Designing a minibinder against a bacterial GIY-YIG protein

The target is a bacterial protein containing a GIY-YIG domain, a compact fold found in many nucleases. The site is an exposed strand at the edge of its sheet, together with the helices and loops on either side. The binder is a miniprotein of 64 residues.

Target sequence: MKQFYYIYVLRSLKDEKNYTGYTKNLKLRFEQHTNGEVESTRNRRPLVLIYFEGCLNQQDAMHREKYLKTHYGIMYLKNRLKQWSNEGSNLI

Starting binder sequence: QLRIQVELIDKDDNLVPDDPKVDPDDVIDAFFIVDGKPDPDQSKLIEKYEKAVKEAYEEWKAKQ

Every structure and every statement about binding here comes from computation, with no experimental measurement behind it.

At the start, the binder's second strand lies beside target residues Y51 to G54, and its helix runs across target F4, L26, K27, F30 and F52. Each step makes two replacements in the running best, initially this starting design, and they are carried forward only if predicted binding is improved.

Step 1 is F31→L/K54→L. Binder F31 rests against target Y51 and R80, and binder K54 against target F4. Predicted binding is unchanged. L31 finds no lasting partner, L54 only grazes F4, and the binder shifts, losing the backbone hydrogen bond from its D29 to target G54. Neither original side chain seems essential in this arrangement.

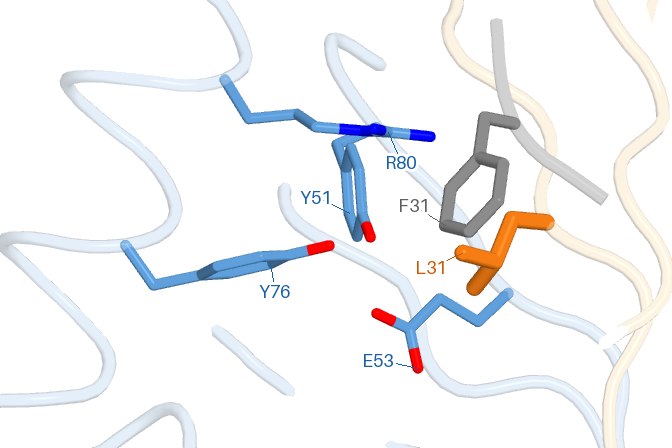
F31→L near target Y51, E53, Y76 and R80, with the old binder laid onto the new pose; in close-ups the old side chain is gray, the new one orange and target residues blue. Only one of the repeated predictions is pictured each time, with dashes for its possible hydrogen bonds; the discussion ignores those that don't recur across predictions.

In step 2, R3→L/I33→K, binder R3 has no regular target contact, while I33 lightly touches target I50, L81 and W84. Predicted binding is reduced, and the variant has no reliable pose. A lysine may be unwelcome among those nonpolar residues, or losing R3 may disturb the binder itself, but there are no contacts to check.

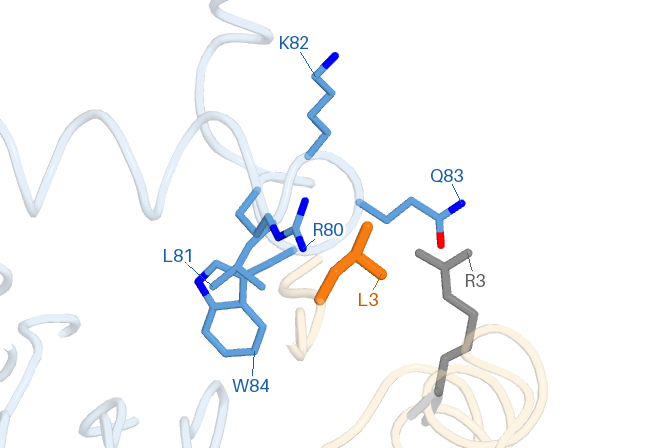
R3→L near target R80, L81, Q83 and W84, with the variant laid onto the earlier pose.

Step 3 makes F32→T/E59→K. Binder F32 lies on target Y51 and F52, and E59 has no steady partner. The pair leaves predicted binding unchanged. T32 just reaches target Y51 and R80, and K59 stays out of contact. Binder I33 now meets target F52, perhaps making up for the missing ring.

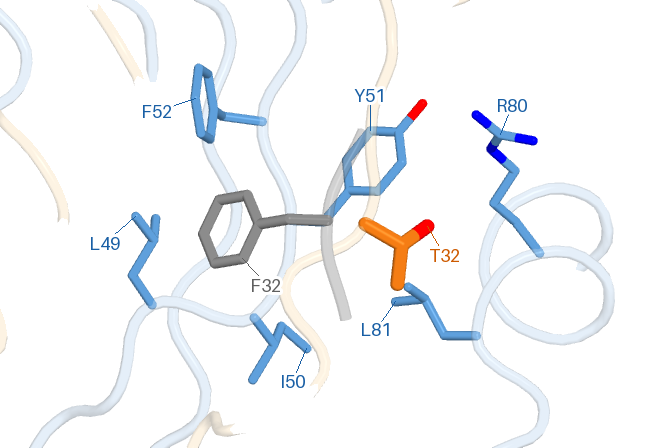
F32→T beside target L49, I50, Y51, F52, R80 and L81.

Step 4, K11→Y/F32→Y, alters that same phenylalanine and a binder loop lysine that brushes target D60. Predicted binding is unchanged. Y11 lies against target E53, D60 and R64 and hydrogen bonds to E53, while Y32 turns to target L49. Binder K61 also approaches the like charge of target K2, so gains and costs may cancel.

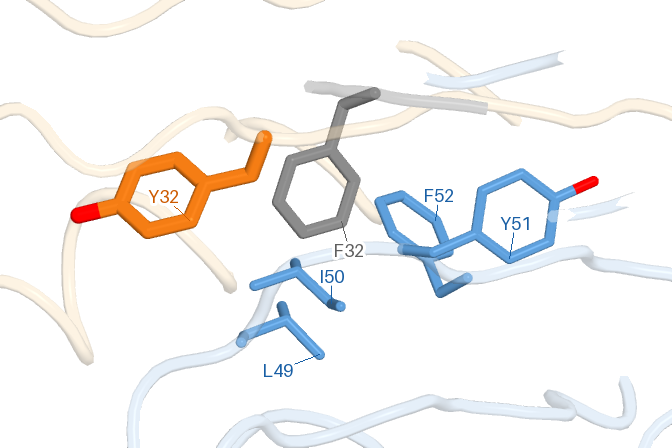
F32→Y beside target L49, I50, Y51 and F52.

Step 5 is K11→F/D35→E. Binder K11 has only its faint contact with target D60, and D35 has no consistent one. The result is unchanged predicted binding. F11 covers target D60, H63 and R64, and E35 forms a salt bridge with target R80 and touches L81 and W84. However, the pose moves, breaking the backbone bond to target G54 and parting binder P38 from target L13. The new contacts appear to be traded for old ones.

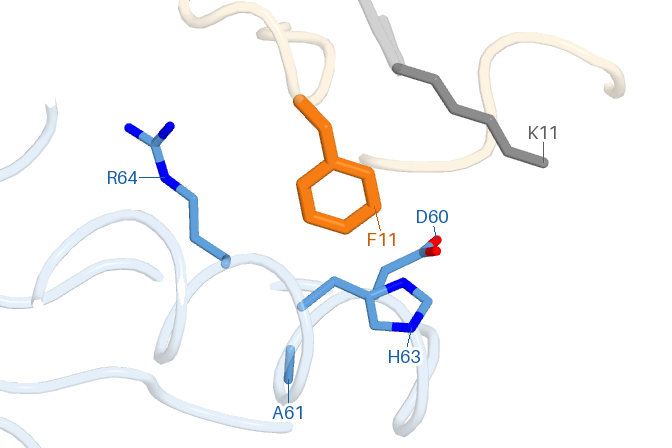
K11→F near target D60, A61, H63 and R64, with the old binder laid onto the new pose.

In step 6, E7→L/I28→L, binder E7 gives up a salt bridge with target R80, and I28 its place against target F4 and C55. Predicted binding comes out unchanged. Neither leucine holds a target contact, and the shifted binder also loses its links to target K2, E31 and G54. The contacts do not explain why so much loss is tolerated.

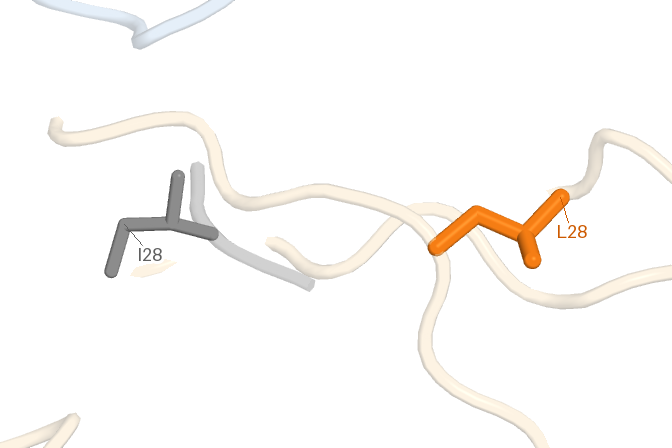
I28→L with the old binder laid onto the new pose and no target residue close enough to draw.

Step 7, D25→V/E47→K, removes two salt bridges, from binder D25 to target K2 and from binder E47 to target K27. Predicted binding is again unchanged. V25 is out of contact, K47 still lies along target K27, and the backbone bond to target G54 disappears. Exposed salt bridges compete with water and often contribute little, which may be the case here.

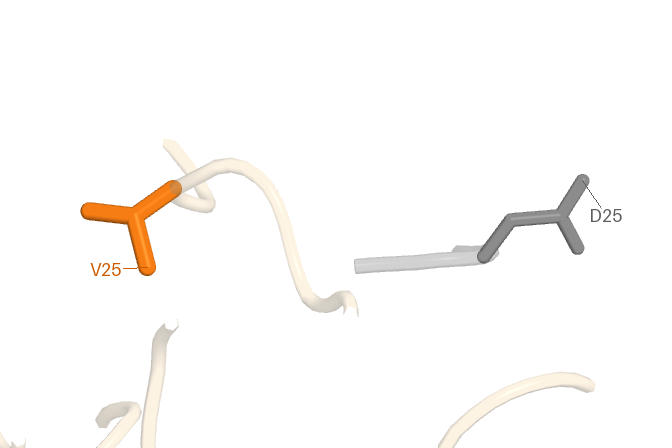
D25→V with the old binder laid onto the new pose and no target residue within drawing range.

Step 8 makes D29→V/F32→T. Binder D29 bonds through its backbone to target G54 and sits against the like charge of target E53, while F32 lies on target Y51 and F52. Predicted binding is greatly improved, and this variant becomes the running best. V29 keeps the backbone bond without the repulsion, and T32 hydrogen bonds to target R80. A binder loop also engages, with K11 making a backbone hydrogen bond to target R64 and D13 meeting target Y67 and Y76.

Valine and threonine both branch at the beta carbon and favor strands, so they may steady the pairing with the target's edge. F32→T brought no gain in step 3, which points to V29 or to the combination, but D29→V is never tested alone.

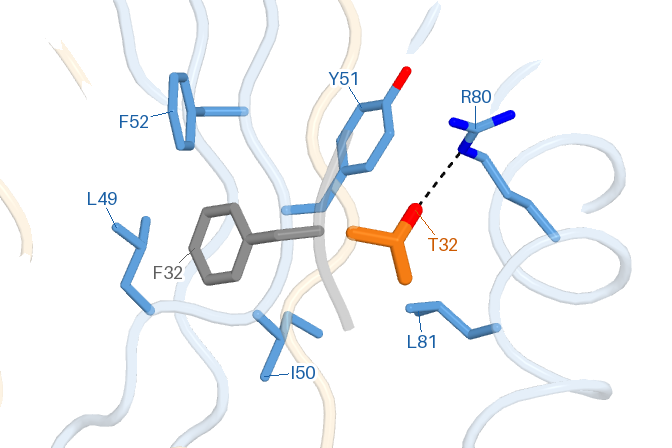
F32→T with target L49, I50, Y51, F52, R80 and L81 around it.

Step 9 applies R3→K/I9→V to the new running best. Binder R3 grazes target W84, and I9 lightly touches target Y51, E53, R64 and Y76. Predicted binding is sharply reduced. Neither shorter side chain keeps a steady target contact. Light contacts may matter more than they appear to, or these residues may support the binder's own sheet.

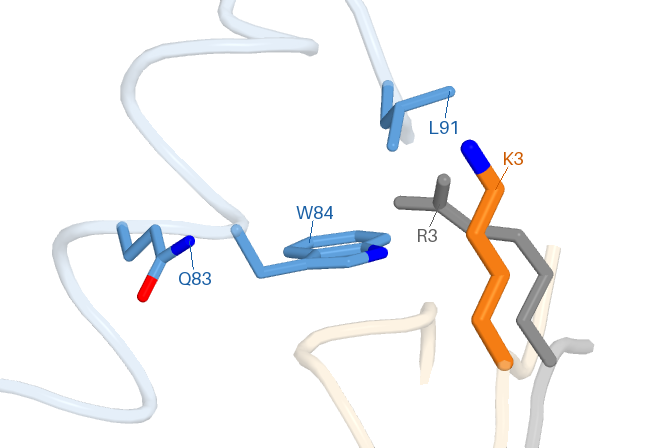
R3→K near target Q83, W84 and L91.

In step 10, D25→R/K37→A, binder D25 sits at the fringe of target K2, L56, N57 and D60, and K37 skims target V48. Predicted binding is reduced. R25 only brushes N57 and D60, A37 has no partner, and binder P38 leaves target L13. A positive charge near target K2 could be unfavorable, though the alanine may share responsibility.

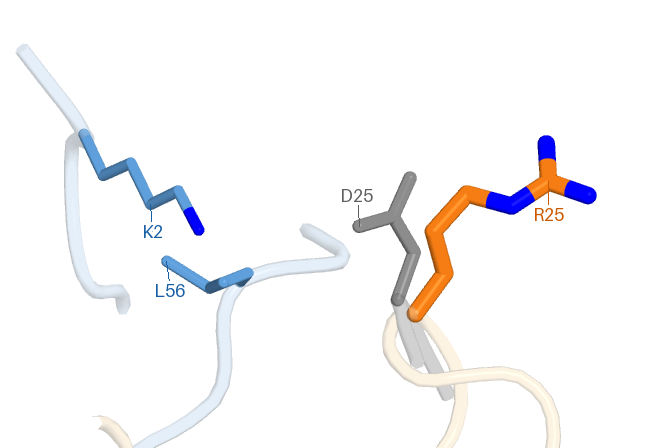
D25→R near target K2 and L56.

Step 11 is I9→V/F31→H. Binder I9 has the light contacts described above, and F31 now lies on target F52 and pairs with its backbone. The outcome is a large reduction in predicted binding. H31 keeps both interactions, but V9 loses touch, and the binder loop's hydrogen bonds to target R64 and Y67 vanish. Both variants carrying V9 fare badly, suggesting that isoleucine's extra methyl group matters, although each has a second replacement.

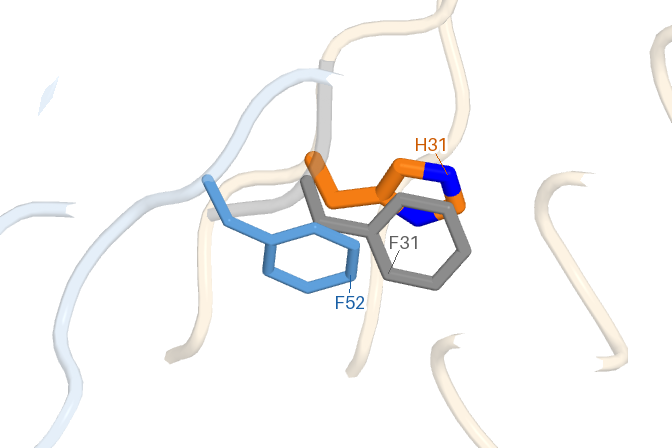
F31→H beside target F52.

Step 12 makes D13→L/D35→L. Binder D13 forms a salt bridge with target R64, hydrogen bonds to Y67 and rests on Y76, whereas D35 has no settled contact. Predicted binding is greatly reduced. L13 still touches R64 and Y67 but cannot make either polar bond. L35 reaches target R11, V48 and I50, while binder Q42 lets go of target L49. Added nonpolar contact seems a poor exchange for well-matched polar bonds.

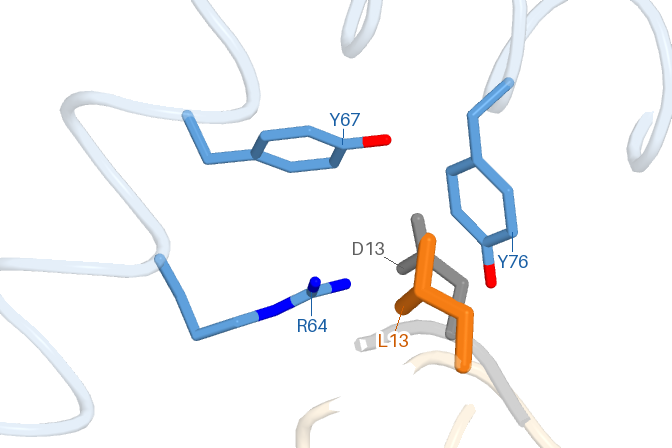
D13→L among target R64, Y67 and Y76.

In step 13, V29→L/E50→D, binder V29 pairs with the backbone of target G54, and E50 lies on target Y6 and L26 and hydrogen bonds to the L26 backbone. Predicted binding is strongly reduced. L29 preserves the pairing, but D50 makes only a hydrogen bond to Y6. Aspartate is one carbon shorter and probably cannot reach L26 at the start of the target's helix. Leucine's weaker preference for strands may also contribute.

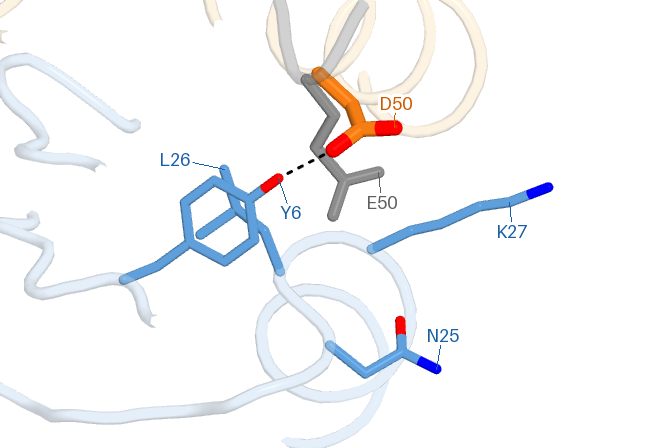
E50→D near target Y6, N25, L26 and K27.

Step 14 is K11→E/A30→Y. Binder K11 makes its backbone hydrogen bond to target R64, and A30 sits against target Y51. This pair leaves predicted binding much reduced. E11 merely grazes target H63, and Y30 lies on target E53 and R80. Binder D13 loses its bond to target Y67, and binder I33 its backbone pairing with target I50. The large ring may pry the strands apart, while the reversed charge may unsettle a loop near acidic target D60.

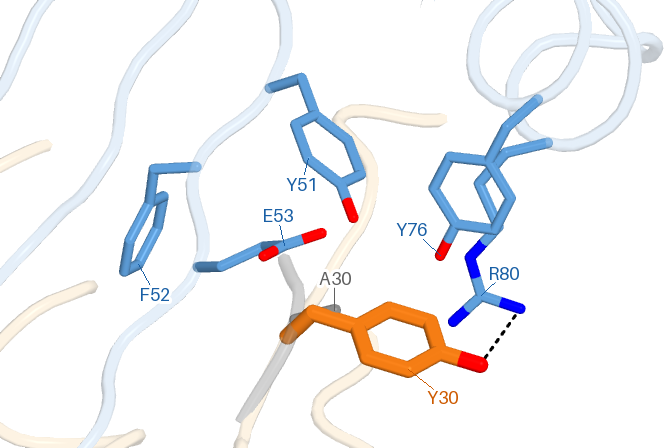
A30→Y among target Y51, F52, E53, Y76 and R80.

Step 15 makes I28→E/T32→N. Binder I28 nestles against target E53, C55 and R64, and T32 hydrogen bonds to target R80. Predicted binding is greatly reduced. N32 keeps that bond and adds contact with target Y51 and L81, but E28 puts a negative charge beside target E53, and the loop's hydrogen bonds to target R64 and Y67 are lost. Repulsion is a likely cause, echoing the original D29, and both new residues are also poorer strand formers.

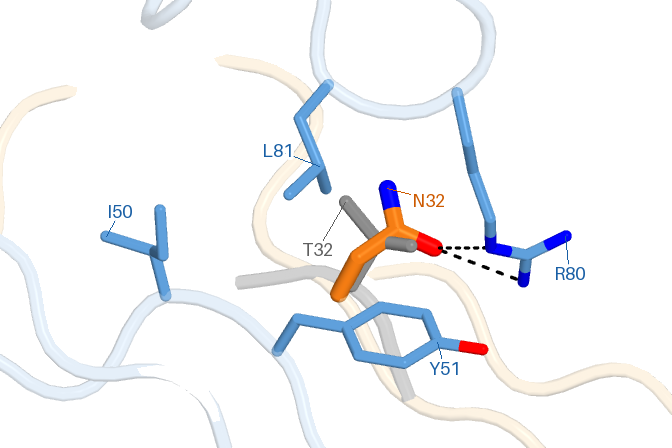
T32→N beside target I50, Y51, R80 and L81.

In step 16, E47→R/E50→D, binder E47 has its salt bridge with target K27, and E50 its hold on target Y6 and L26. Predicted binding is reduced. R47 sets a like charge against K27, and D50 touches only Y6. A positive residue at 47 was tolerated in step 7, though on the starting design, so the lost bond to L26 is the stronger suspect.

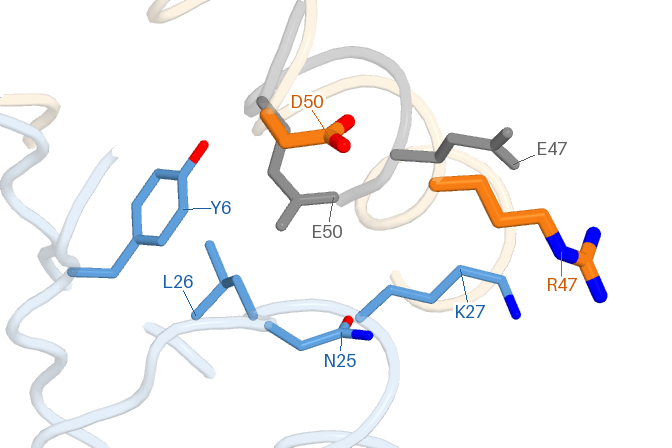
E47→R/E50→D near target Y6, N25, L26 and K27.

Step 17, E50→D/Y57→A, pairs the same shortening with the removal of a binder ring that rests on target F4 and L56. There is a large reduction in predicted binding, and no dependable pose emerges. The binder's helix has plausibly lost two supports at once. Every variant with D50 does worse, although none isolates it.

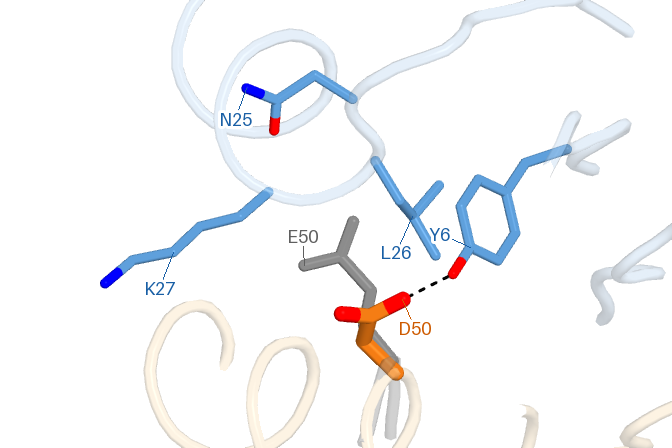
E50→D with target Y6, N25, L26 and K27 drawn.

Step 18 is D39→S/E59→K. Binder D39 only skims target F30, and E59 has no regular partner. Predicted binding is improved, making this the running best. S39 brushes target V48, and K59 remains out of contact. Elsewhere, binder T32 settles on target Y51, and binder I33 and G36 gain backbone hydrogen bonds to target Q83, while contacts with target F4, L13 and L49 thin out. The effect seems indirect, perhaps through loop shape or reduced negative charge. E59→K gave no gain in step 3, but that different background cannot establish which replacement helps here.

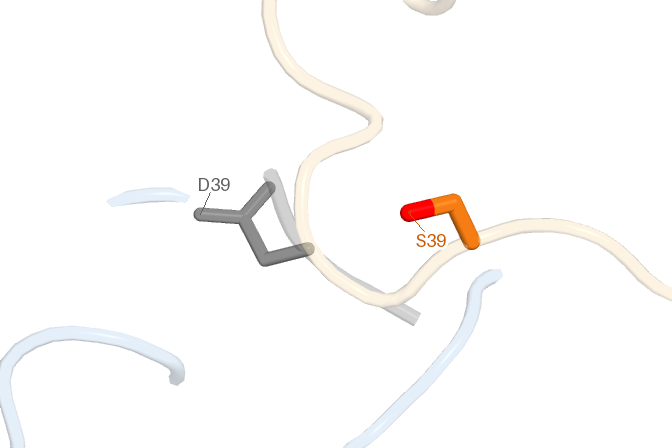
D39→S with the old binder laid onto the new pose and no target residue near enough to show.

Step 19 makes D35→H/K54→Y. Binder D35 lightly touches target Q83, and K54 lies on target F4. Predicted binding is reduced. Y54 stays on F4 and H35 hydrogen bonds to the backbone of target L49, but both backbone bonds to target Q83 are lost, as is the salt bridge from binder D25 to target K2. The histidine may draw its end of the strand away from Q83, though the tyrosine's share is unknown.

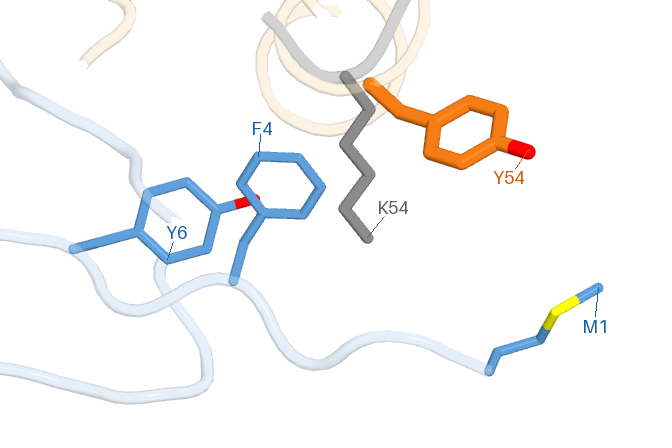
K54→Y beside target M1, F4 and Y6.

The best design overall comes from step 18 and carries D29→V/F32→T/D39→S/E59→K. Its predicted binding is greatly improved over the start, and its interface is modelled with confidence.

Final binder sequence: QLRIQVELIDKDDNLVPDDPKVDPDDVIVAFTIVDGKPSPDQSKLIEKYEKAVKEAYEKWKAKQ

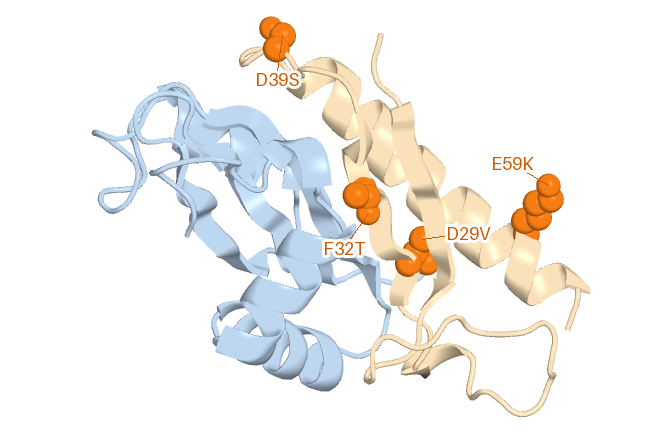
The final complex, with the target pale blue, the binder pale orange and the side chains that differ from the start as orange spheres.

The predictions favor a binder that extends the target's sheet, with binder V29, F31 and I33 pairing through their backbones with target G54, F52 and I50. Along this strand they favor uncharged, beta-branched residues at 28 and 29, a small one at 30, and threonine at 32 facing target R80. Nearby, they prefer isoleucine at binder 9 and a loop that keeps K11 and presents D13 to target R64 and Y67.

On the binder's helix, the favored design has a glutamate at 50, long enough to reach the backbone of target L26. Binder Q42 bonds to the backbone of target L49, while binder I46, Y49, V53 and Y57 cover the nonpolar surface of target F4, L26, F30, F52 and L56.

Because all replacements come in pairs, these preferences are inferences. The predictions argue against acidic residues beside target E53, bulk at binder 30, a charge at binder 33 and shorter side chains at binder 9 or 50. Above all, they disfavor gaining a new contact at the cost of the hydrogen bonds to target L26, R64, Y67 or Q83.